A tryptophan sits among the loops of this site on the dinitrogenase iron-molybdenum cofactor biosynthesis protein from Nitratidesulfovibrio, with leucine, methionine and arginine side chains nearby. The binder set against it was a 76-residue minibinder. Every structure and binding verdict here was computed rather than measured.

Target: MNAHVCLACIEDRLATLLETAAELRCVRMIGGVPAERTVLPVPDGGPAPLIDVLSRHGVSLLVCGGIRPCWRSTVEMAGIAVLPWLSGSEADVLSALVRGRPDALAMPGCRPLSGRGGGPRRGGPCNTTDAGCLRRRRRNAGE

Starting binder: VSEYDVRLVSELVRVYPENPGPDGNAESLLRFILASTGKSERRVADILKVVLEERDLSDAEMAFARSVYEALKSRL

In silico complex, binder last:
């Protein structure tokens, strides 16, 4: 496959949630083999800035952990395929892609990749400001 | 149990994509949490207990979180 794949990562692995990723690790796949690797910062401000970065760098596939349904739909509508709810290191992900088996890193019972488009509109409009649960401060744990 | 871990798991419960029948998805989310975080089952059980105590989720989300916790308890 010839593709420009972007992995949403923290500390050399897929971030558990896309919104917590620290880096976009982008790899050009040439003839199904990883060739060039570039690391980009994750932009603030929700799916629109992310889409802008991915588009400017010619990314065709975003690989990530958990992702909001509305974020996924918005990225896909911009022409970027999304492979979500995967876990593993960058090396694990690239190995799985080379083998044509990204399903090996997905959990069984997650919504299957068939049935494209994520079904009818889900979760309503994408609202990144309301995604701020991770930005809210509860009491500190540990007391 | 860190505040970060509680918030992370709460958000996973909130955003996990659903097929109809949330009981059918509880095992899948549990497996994802374990694989993605690398935490032990006991650690994840402790985190889920706090998620259920804080009640920061809607009633439907709480019911799903409870299903995930019960799936985990059956393993311990």
């Amino acid at each position: 496959m010839n593709a420009h794949v972007c992995l949403a990562c923290i500390e050399d692995r897929l971030a558990t949630l896309l919104e917590t990723a620290a880096e976009l690790r982008c790899v050009r796949m040439i003839g199904g083999v990883p060739a060039e690797r570039t690391v980009l910062p994750v932009p603030d401000g929700g799916p629109a800035p992310l889409i802008d970065v991915l588009s400017r760098h010619g990314v065709s596939l975003l690989v990530c952990g958990g992702i909001r349904p509305c974020w996924r739909s918005t990225v896909e509508m911009a022409g970027i395929a999304v492979l979500p709810w995967l876990s593993g290191s960058e090396a694990d992900v690239l190995s799985a892609l080379v083998r044509g088996r990204p399903d090996a890193l997905a959990m069984p019972g997650c919504r299957p990749l068939s049935g494209r488009g994520g079904g009818p509109r889900r979760g309503g409009p994408c609202n990144t400001t309301d995604a701020g649960c991770l930005r809210r401060r509860r009491r500190n744990a540990g007391e | 149990v860190s505040e970060y871990d509680v918030r992370l798991v709460s958000e996973l419960v909130r955003v996990y994509p659903e097929n109809p029948g949330p009981d059918g998805n509880a095992e899948s989310l549990l497996r994802f949490i374990l694989a993605s975080t690398g935490k032990s089952e006991r650690r994840v059980a402790d985190i889920l207990k706090v998620v259920l105590e804080e009640r920061d989720l809607s009633d439907a989300e709480m019911a799903f979180a409870r299903s995930v916790y019960e799936a985990l308890k059956s393993r311990l």

The binder's first helix lay across target Thr16, Leu17, Arg68 and Trp85, while its second reached Thr16, Trp85 and Met107. Each candidate was made from the incumbent, the best design so far, and its changes were carried forward only if it ranked higher.

The first candidate combined Leu8→Tyr and Phe32→Lys. Leu8, in the first helix, had rested on target Thr16 and Leu17, and Phe32, in the second, on target Gly65, Trp85, Leu86 and Met107. The model said the pair greatly weakened the interface. No reliable pose emerged, plausibly because lysine brought charge onto a largely nonpolar patch, though the bulkier tyrosine may have contributed.

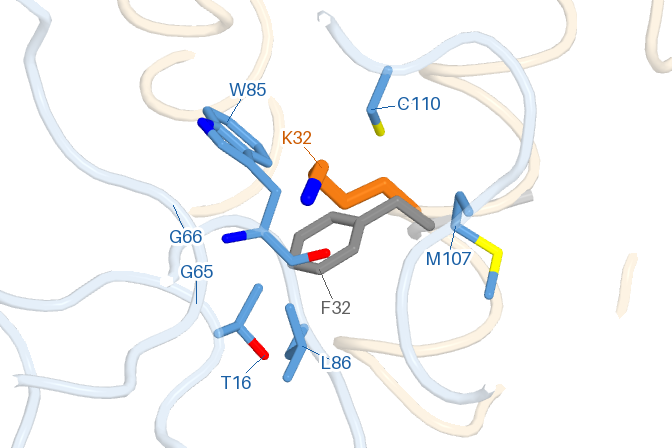
Phe32→Lys on the earlier pose near target Trp85 and Met107, with the old side chain gray, the new one orange and target residues blue. Here and below, any dashes link polar atoms that lie close in one sampled model; the text follows the consensus of the predictions, so the two can differ.

Next came Tyr4→Thr, Leu12→Ser and Ser28→Leu. Tyr4 had grazed target Thr20, Leu12 had touched target Thr16, Leu17 and Trp85, and Ser28 had hydrogen-bonded to the target's Pro108 backbone. The predicted outcome was a severely destabilized complex with no dependable placement. Lost packing at position 12 or crowding at 28 could account for it.

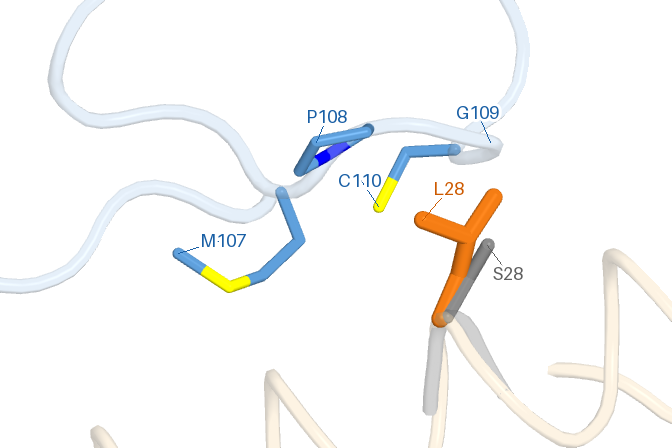
Ser28→Leu on the earlier pose, beside target Met107 and Pro108.

Phe32→Lys, again replacing the ring against target Trp85, was then paired with Thr37→Val, at a second-helix residue that had brushed target Thr16. This sequence was predicted to bind far more loosely. It could not be placed confidently, and the recurrence cast suspicion on the lysine without isolating it.

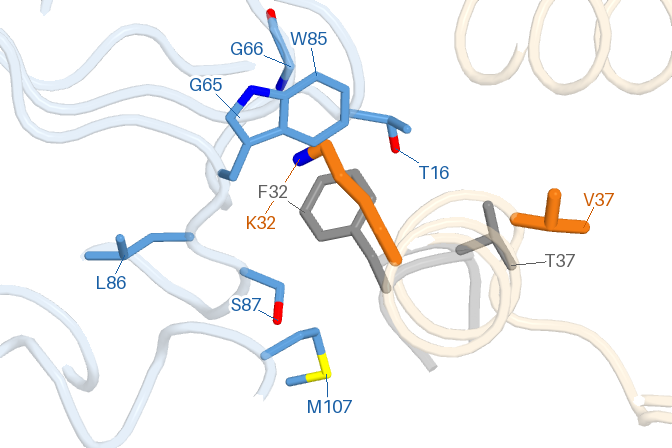
Phe32→Lys and Thr37→Val on the earlier pose, near target Thr16 and Trp85.

Asn19→Tyr altered a first-helix residue with no steady partner, and Ser36→Leu a second-helix residue hydrogen-bonded to target Thr16. Affinity was estimated to be far below the incumbent's. The pose became uncertain, perhaps because leucine is larger than serine and has no hydroxyl to offer.

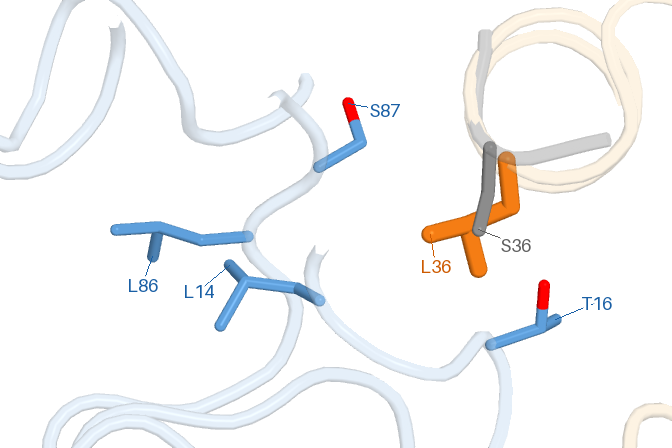
Ser36→Leu on the earlier pose, near target Thr16 and Ser87.

Leu12→Thr shortened the side chain touching target Thr16, Leu17 and Trp85, while Gly38→Gln added one at a loop position without steady contacts. The model said these strengthened the interface, and the candidate became the incumbent. In a shifted pose, Thr12 kept target Leu17 and Trp85, Gln38 lay against target Arg13, and the binder's Ala35 backbone hydrogen-bonded to that arginine. Binder Val15 gained target Ile67, and binder Glu11 drew away from target Leu17 and the like-charged Glu19. Both the new anchorage and reduced repulsion may have helped.

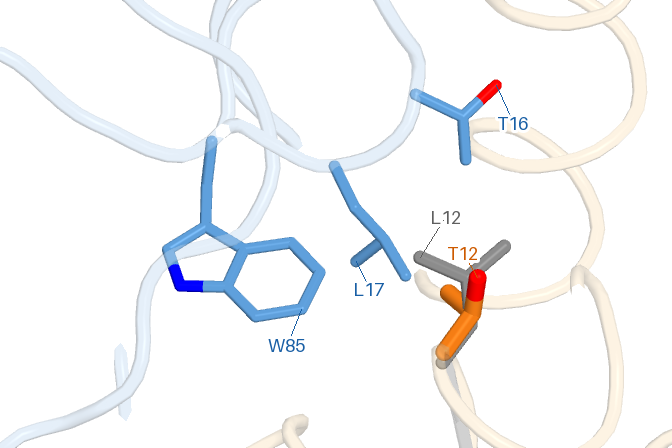
Leu12→Thr in the new pose, with target Thr16, Leu17 and Trp85.

Asn19→Asp and Gln38→Glu turned two amides into acids, the first unengaged and the second resting on target Arg13. The computed outcome was a less stable complex. Asp19 found no partner, Glu38 stayed on the arginine, and as the pose shifted, that arginine's hydrogen bond moved from the binder's Ala35 backbone to Ser36. These contacts did not readily explain the loss.

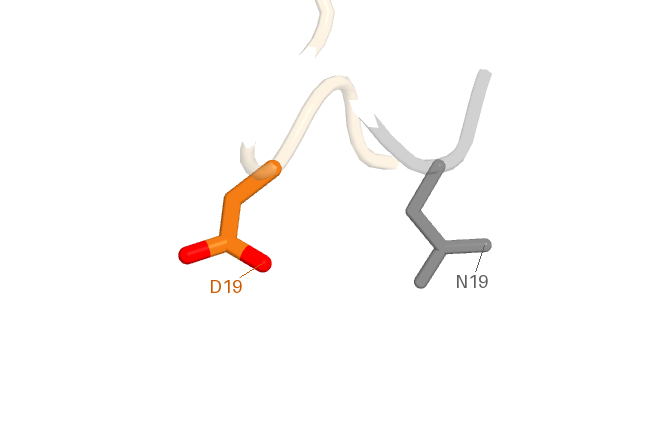
Asn19→Asp in the new pose, with no target residue close enough to draw.

Leu29→Asn and Phe32→His made the second helix more polar. Leu29 had skimmed target Trp85 and Met107, while Phe32 by now touched both, plus target Thr16, Gly65 and Ser87. The sequence was expected to bind much more loosely. It had no convincing pose, possibly because polar groups covered that hydrophobic surface poorly.

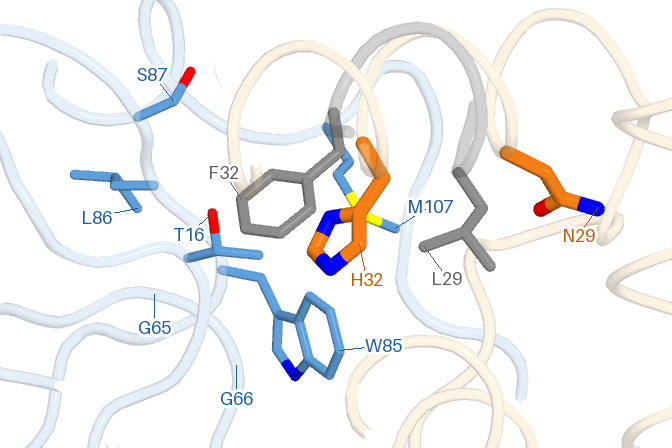
Phe32→His and Leu29→Asn on the earlier pose, near target Trp85 and Met107.

Glu11→Lys reversed a charge that had formed a salt bridge with target Arg68, and Phe32→Met replaced the ring on target Trp85. Estimated affinity fell far below the incumbent's, with no secure placement. Repulsion from the arginine and loss of flat aromatic packing were both plausible causes.

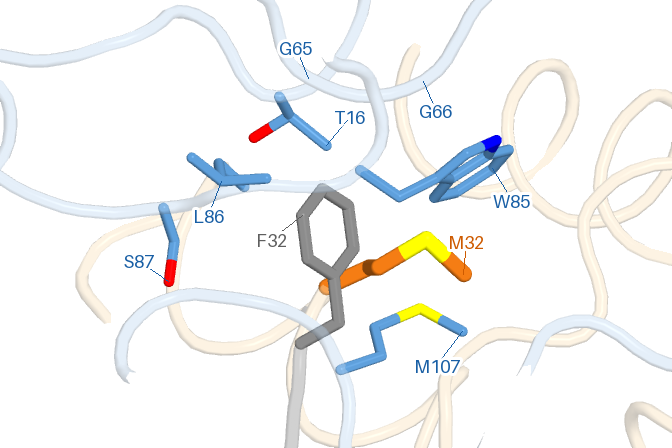
Phe32→Met on the earlier pose, near target Gly65, Trp85 and Met107.

Val15→Ile enlarged a first-helix residue nestled among target Leu17, Ile67, Arg68 and Trp85, and Thr37→Asp charged one that had grazed target Thr16. Predicted binding was judged far worse than the incumbent's. The pose was unresolved; the extra methyl may not have fitted, or aspartate may have unsettled the second helix.

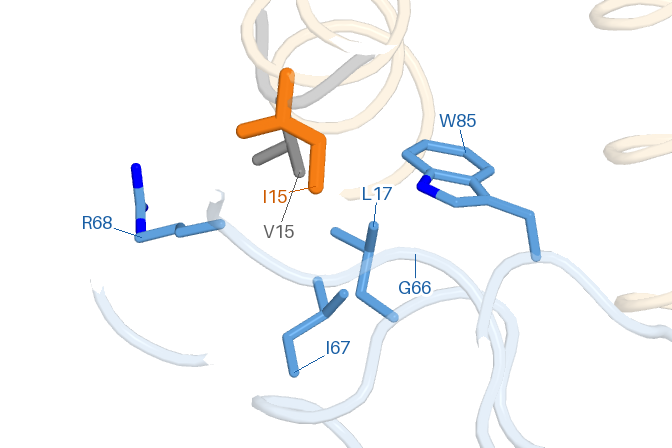
Val15→Ile on the earlier pose, among target Leu17, Ile67, Arg68 and Trp85.

Another candidate carried Tyr16→Asp, Asn25→Gly and Phe32→His. Both rings had touched target Trp85 and Met107, whereas Asn25, in a loop, had no lasting contact. The model said the trio sharply weakened the interface. No clear pose remained, probably reflecting the loss of hydrophobic cover over the tryptophan.

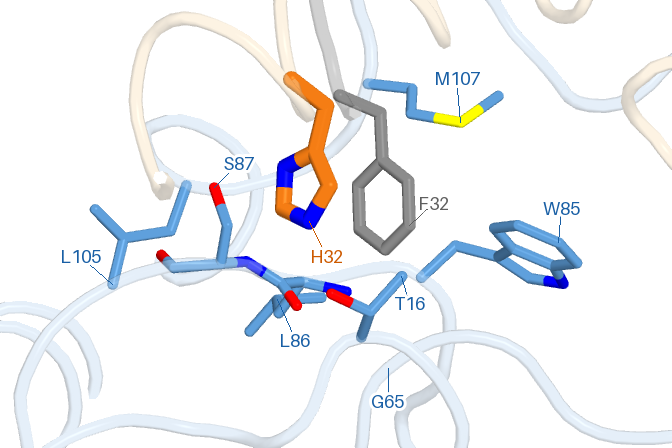
Phe32→His on the earlier pose, near target Trp85 and Met107.

Glu18→Arg and Asp23→Gly, at unengaged positions, accompanied Ser36→Arg, at the hydrogen-bond partner of target Thr16. The modelled outcome was a strongly destabilized complex without a trustworthy pose. Like leucine earlier, arginine may have been too large for position 36.

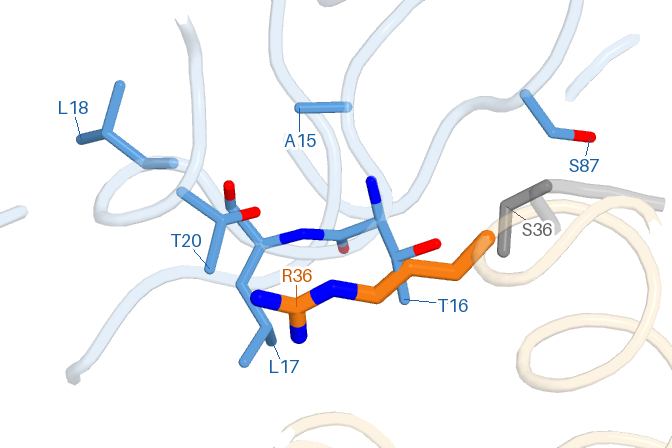
Ser36→Arg on the earlier pose, near target Thr16 and Leu17.

Leu8→Glu, Asn19→Gln and Ser28→Ala followed. Leu8 had lain on target Thr16 and Leu17, Asn19 had been free, and Ser28 had met target Met107 and the Pro108 backbone. This sequence was computed to bind far more loosely. Its placement was doubtful, and putting a charge against the target's leucine seemed the likeliest cost.

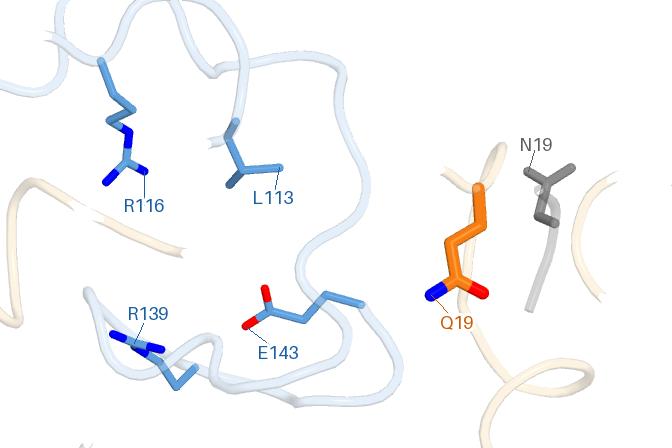
Asn19→Gln with target Leu113, Arg116, Arg139 and Glu143.

Glu11→Met, Glu18→Leu and Phe32→His replaced, respectively, the partner of target Arg68, an unengaged acid and the ring on target Trp85. Affinity was estimated to be close to that of the incumbent, which stayed. The pose was different, however: Met11 touched target Thr16 and Met107, His32 touched target Ile10 and Ala15, and Leu18 remained free. The tie therefore did not show that histidine could do phenylalanine's original job.

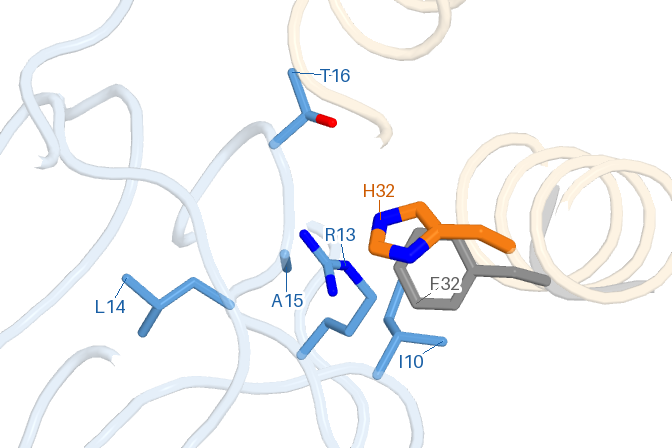
Phe32→His in the new pose, near target Ile10 and Ala15.

Glu11→Leu removed the acid paired with target Arg68, and Ala35→Ile enlarged the residue whose backbone held target Arg13. Against the incumbent, modelled binding was judged much worse. No firm pose appeared, perhaps through loss of the salt bridge or crowding near target Arg13.

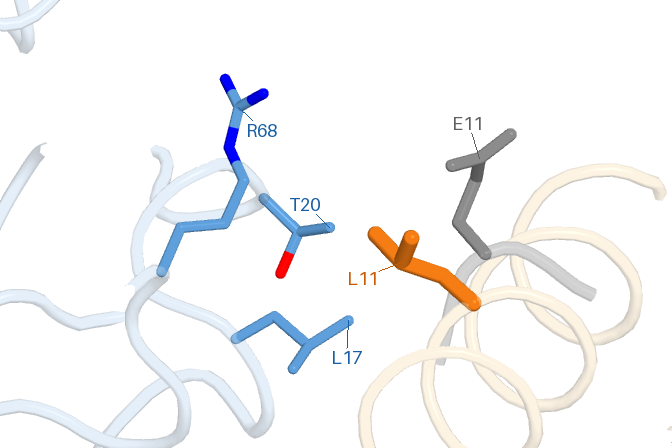
Glu11→Leu with target Leu17, Thr20 and Arg68.

Glu11→Val and Val15→Ala altered two neighbours of target Arg68, alongside Gly21→Ala in a stretch of loop without steady contact. The model said they weakened the interface greatly and gave no reliable placement. Besides the missing salt bridge, alanine may have underfilled the space between target Leu17 and Trp85.

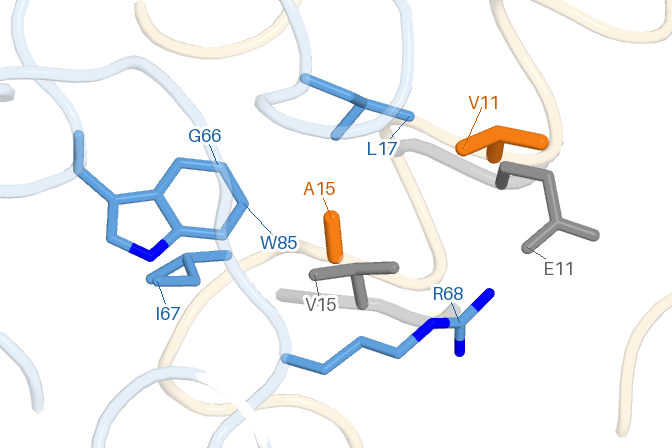
Val15→Ala and Glu11→Val on the earlier pose, near target Leu17, Arg68 and Trp85.

Arg31→Gln and Gln38→Leu changed residues that had leaned on target Pro108 and Arg13, respectively. The predicted outcome was a far less stable complex of uncertain geometry. Leucine may have suited the target's arginine less than a polar amide did, though shortening position 31 could also have mattered.

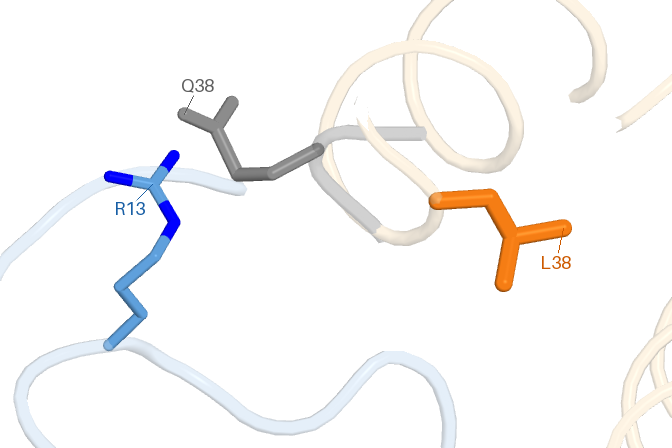
Gln38→Leu on the earlier pose, beside target Arg13.

Tyr16→Leu and Arg31→Leu put leucines where the binder had touched target Trp85 and Met107, and target Pro108, respectively. The sequence was predicted to bind much more loosely. It found no settled pose, consistent with a preference for a ring at 16 or arginine at 31.

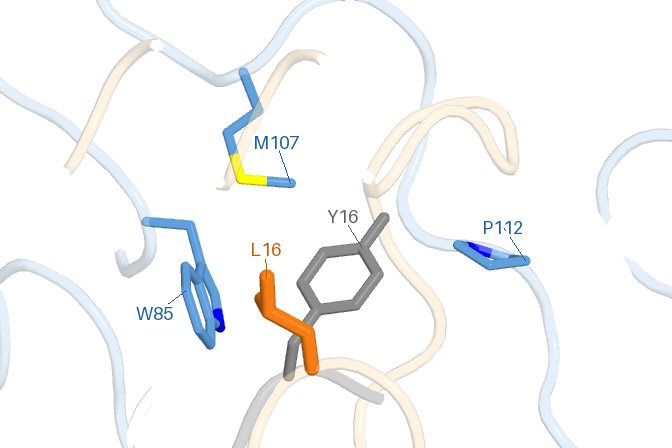
Tyr16→Leu on the earlier pose, near target Trp85 and Met107.

Asp23→Leu changed an unengaged loop residue, and Leu29→Lys one only lightly touching target Trp85 and Met107. Estimated affinity was far lower than the incumbent's, and the pose was undetermined. Such slight contacts explained little, though Leu29 may have supported the binder's own fold.

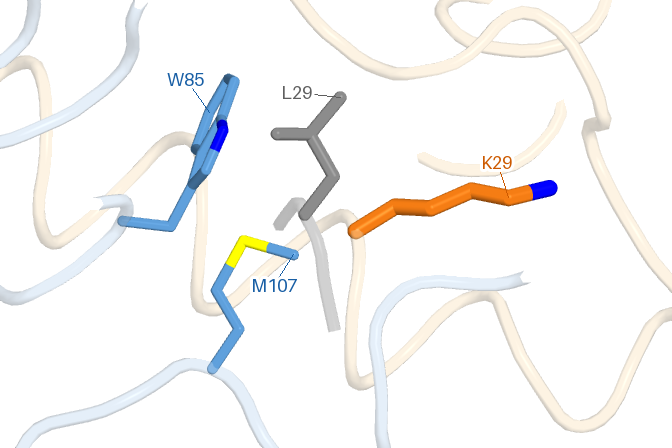
Leu29→Lys on the earlier pose, near target Trp85 and Met107.

Asn19→Ser and Pro20→Phe changed unengaged residues ending the first helix, while Ser28→Gly removed the side chain touching target Met107 and hydrogen-bonded to the Pro108 backbone. Predicted binding was judged better, making this the incumbent. In a shifted pose, Ser19 hydrogen-bonded to the target's Ile67 backbone, Phe20 settled on target Trp85 and Cys110, and Gly28 only skimmed the surface. Binder Tyr16 traded target Met107 for a hydrogen bond to the Gly109 backbone, and binder Glu18 formed a salt bridge with target Arg68. Binder Thr12 exchanged target Trp85 for Thr16, and binder Val15 lost target Ile67. Extending the interface probably helped, though no single change could be credited.

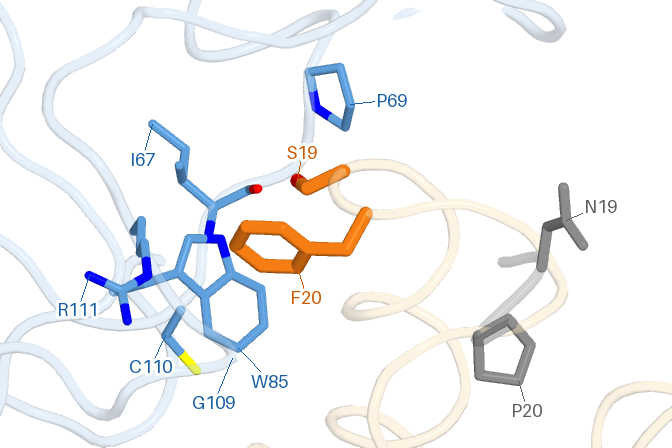
Asn19→Ser and Pro20→Phe in the new pose, with target Ile67, Trp85 and Cys110.

That candidate was the best overall, carrying Leu12→Thr, Asn19→Ser, Pro20→Phe, Ser28→Gly and Gly38→Gln. It had a confidently modelled interface and was predicted to bind far better than the start.

Final binder: VSEYDVRLVSETVRVYPESFGPDGNAEGLLRFILASTQKSERRVADILKVVLEERDLSDAEMAFARSVYEALKSRL

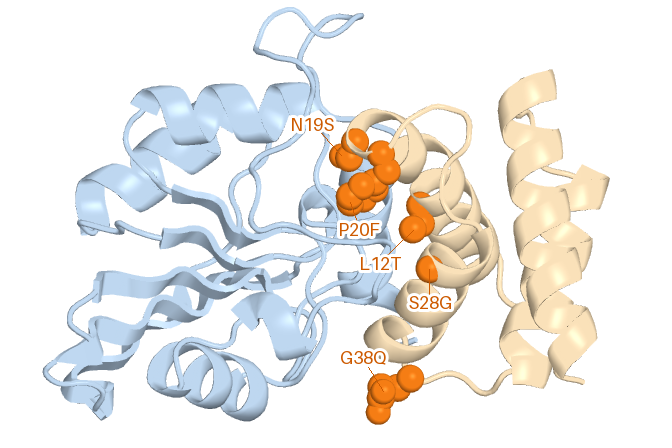
The final complex, with the target pale blue, the binder pale orange and side chains differing from the start as orange spheres.

The predictions favored a binder that surrounded target Trp85 with rings at positions 16, 20 and 32 and a compact valine at 15, while binder Leu8 and Thr12 covered target Thr16 and Leu17. Around that core they favored small hydrogen-bonding residues, Ser19 for the target's Ile67 backbone and Ser36 for target Thr16. They also favored an acid within reach of target Arg68, supplied first by binder Glu11 and later by Glu18, and a neutral glutamine at 38 that joined the Ala35 backbone in holding target Arg13.

Because changes always came in groups, the cautions remained inferences. The predictions argued against charge at binder positions 8, 16, 29 and 32, bulk at 28 and 36, resizing Val15, and giving up the aromatic cover on the target's tryptophan.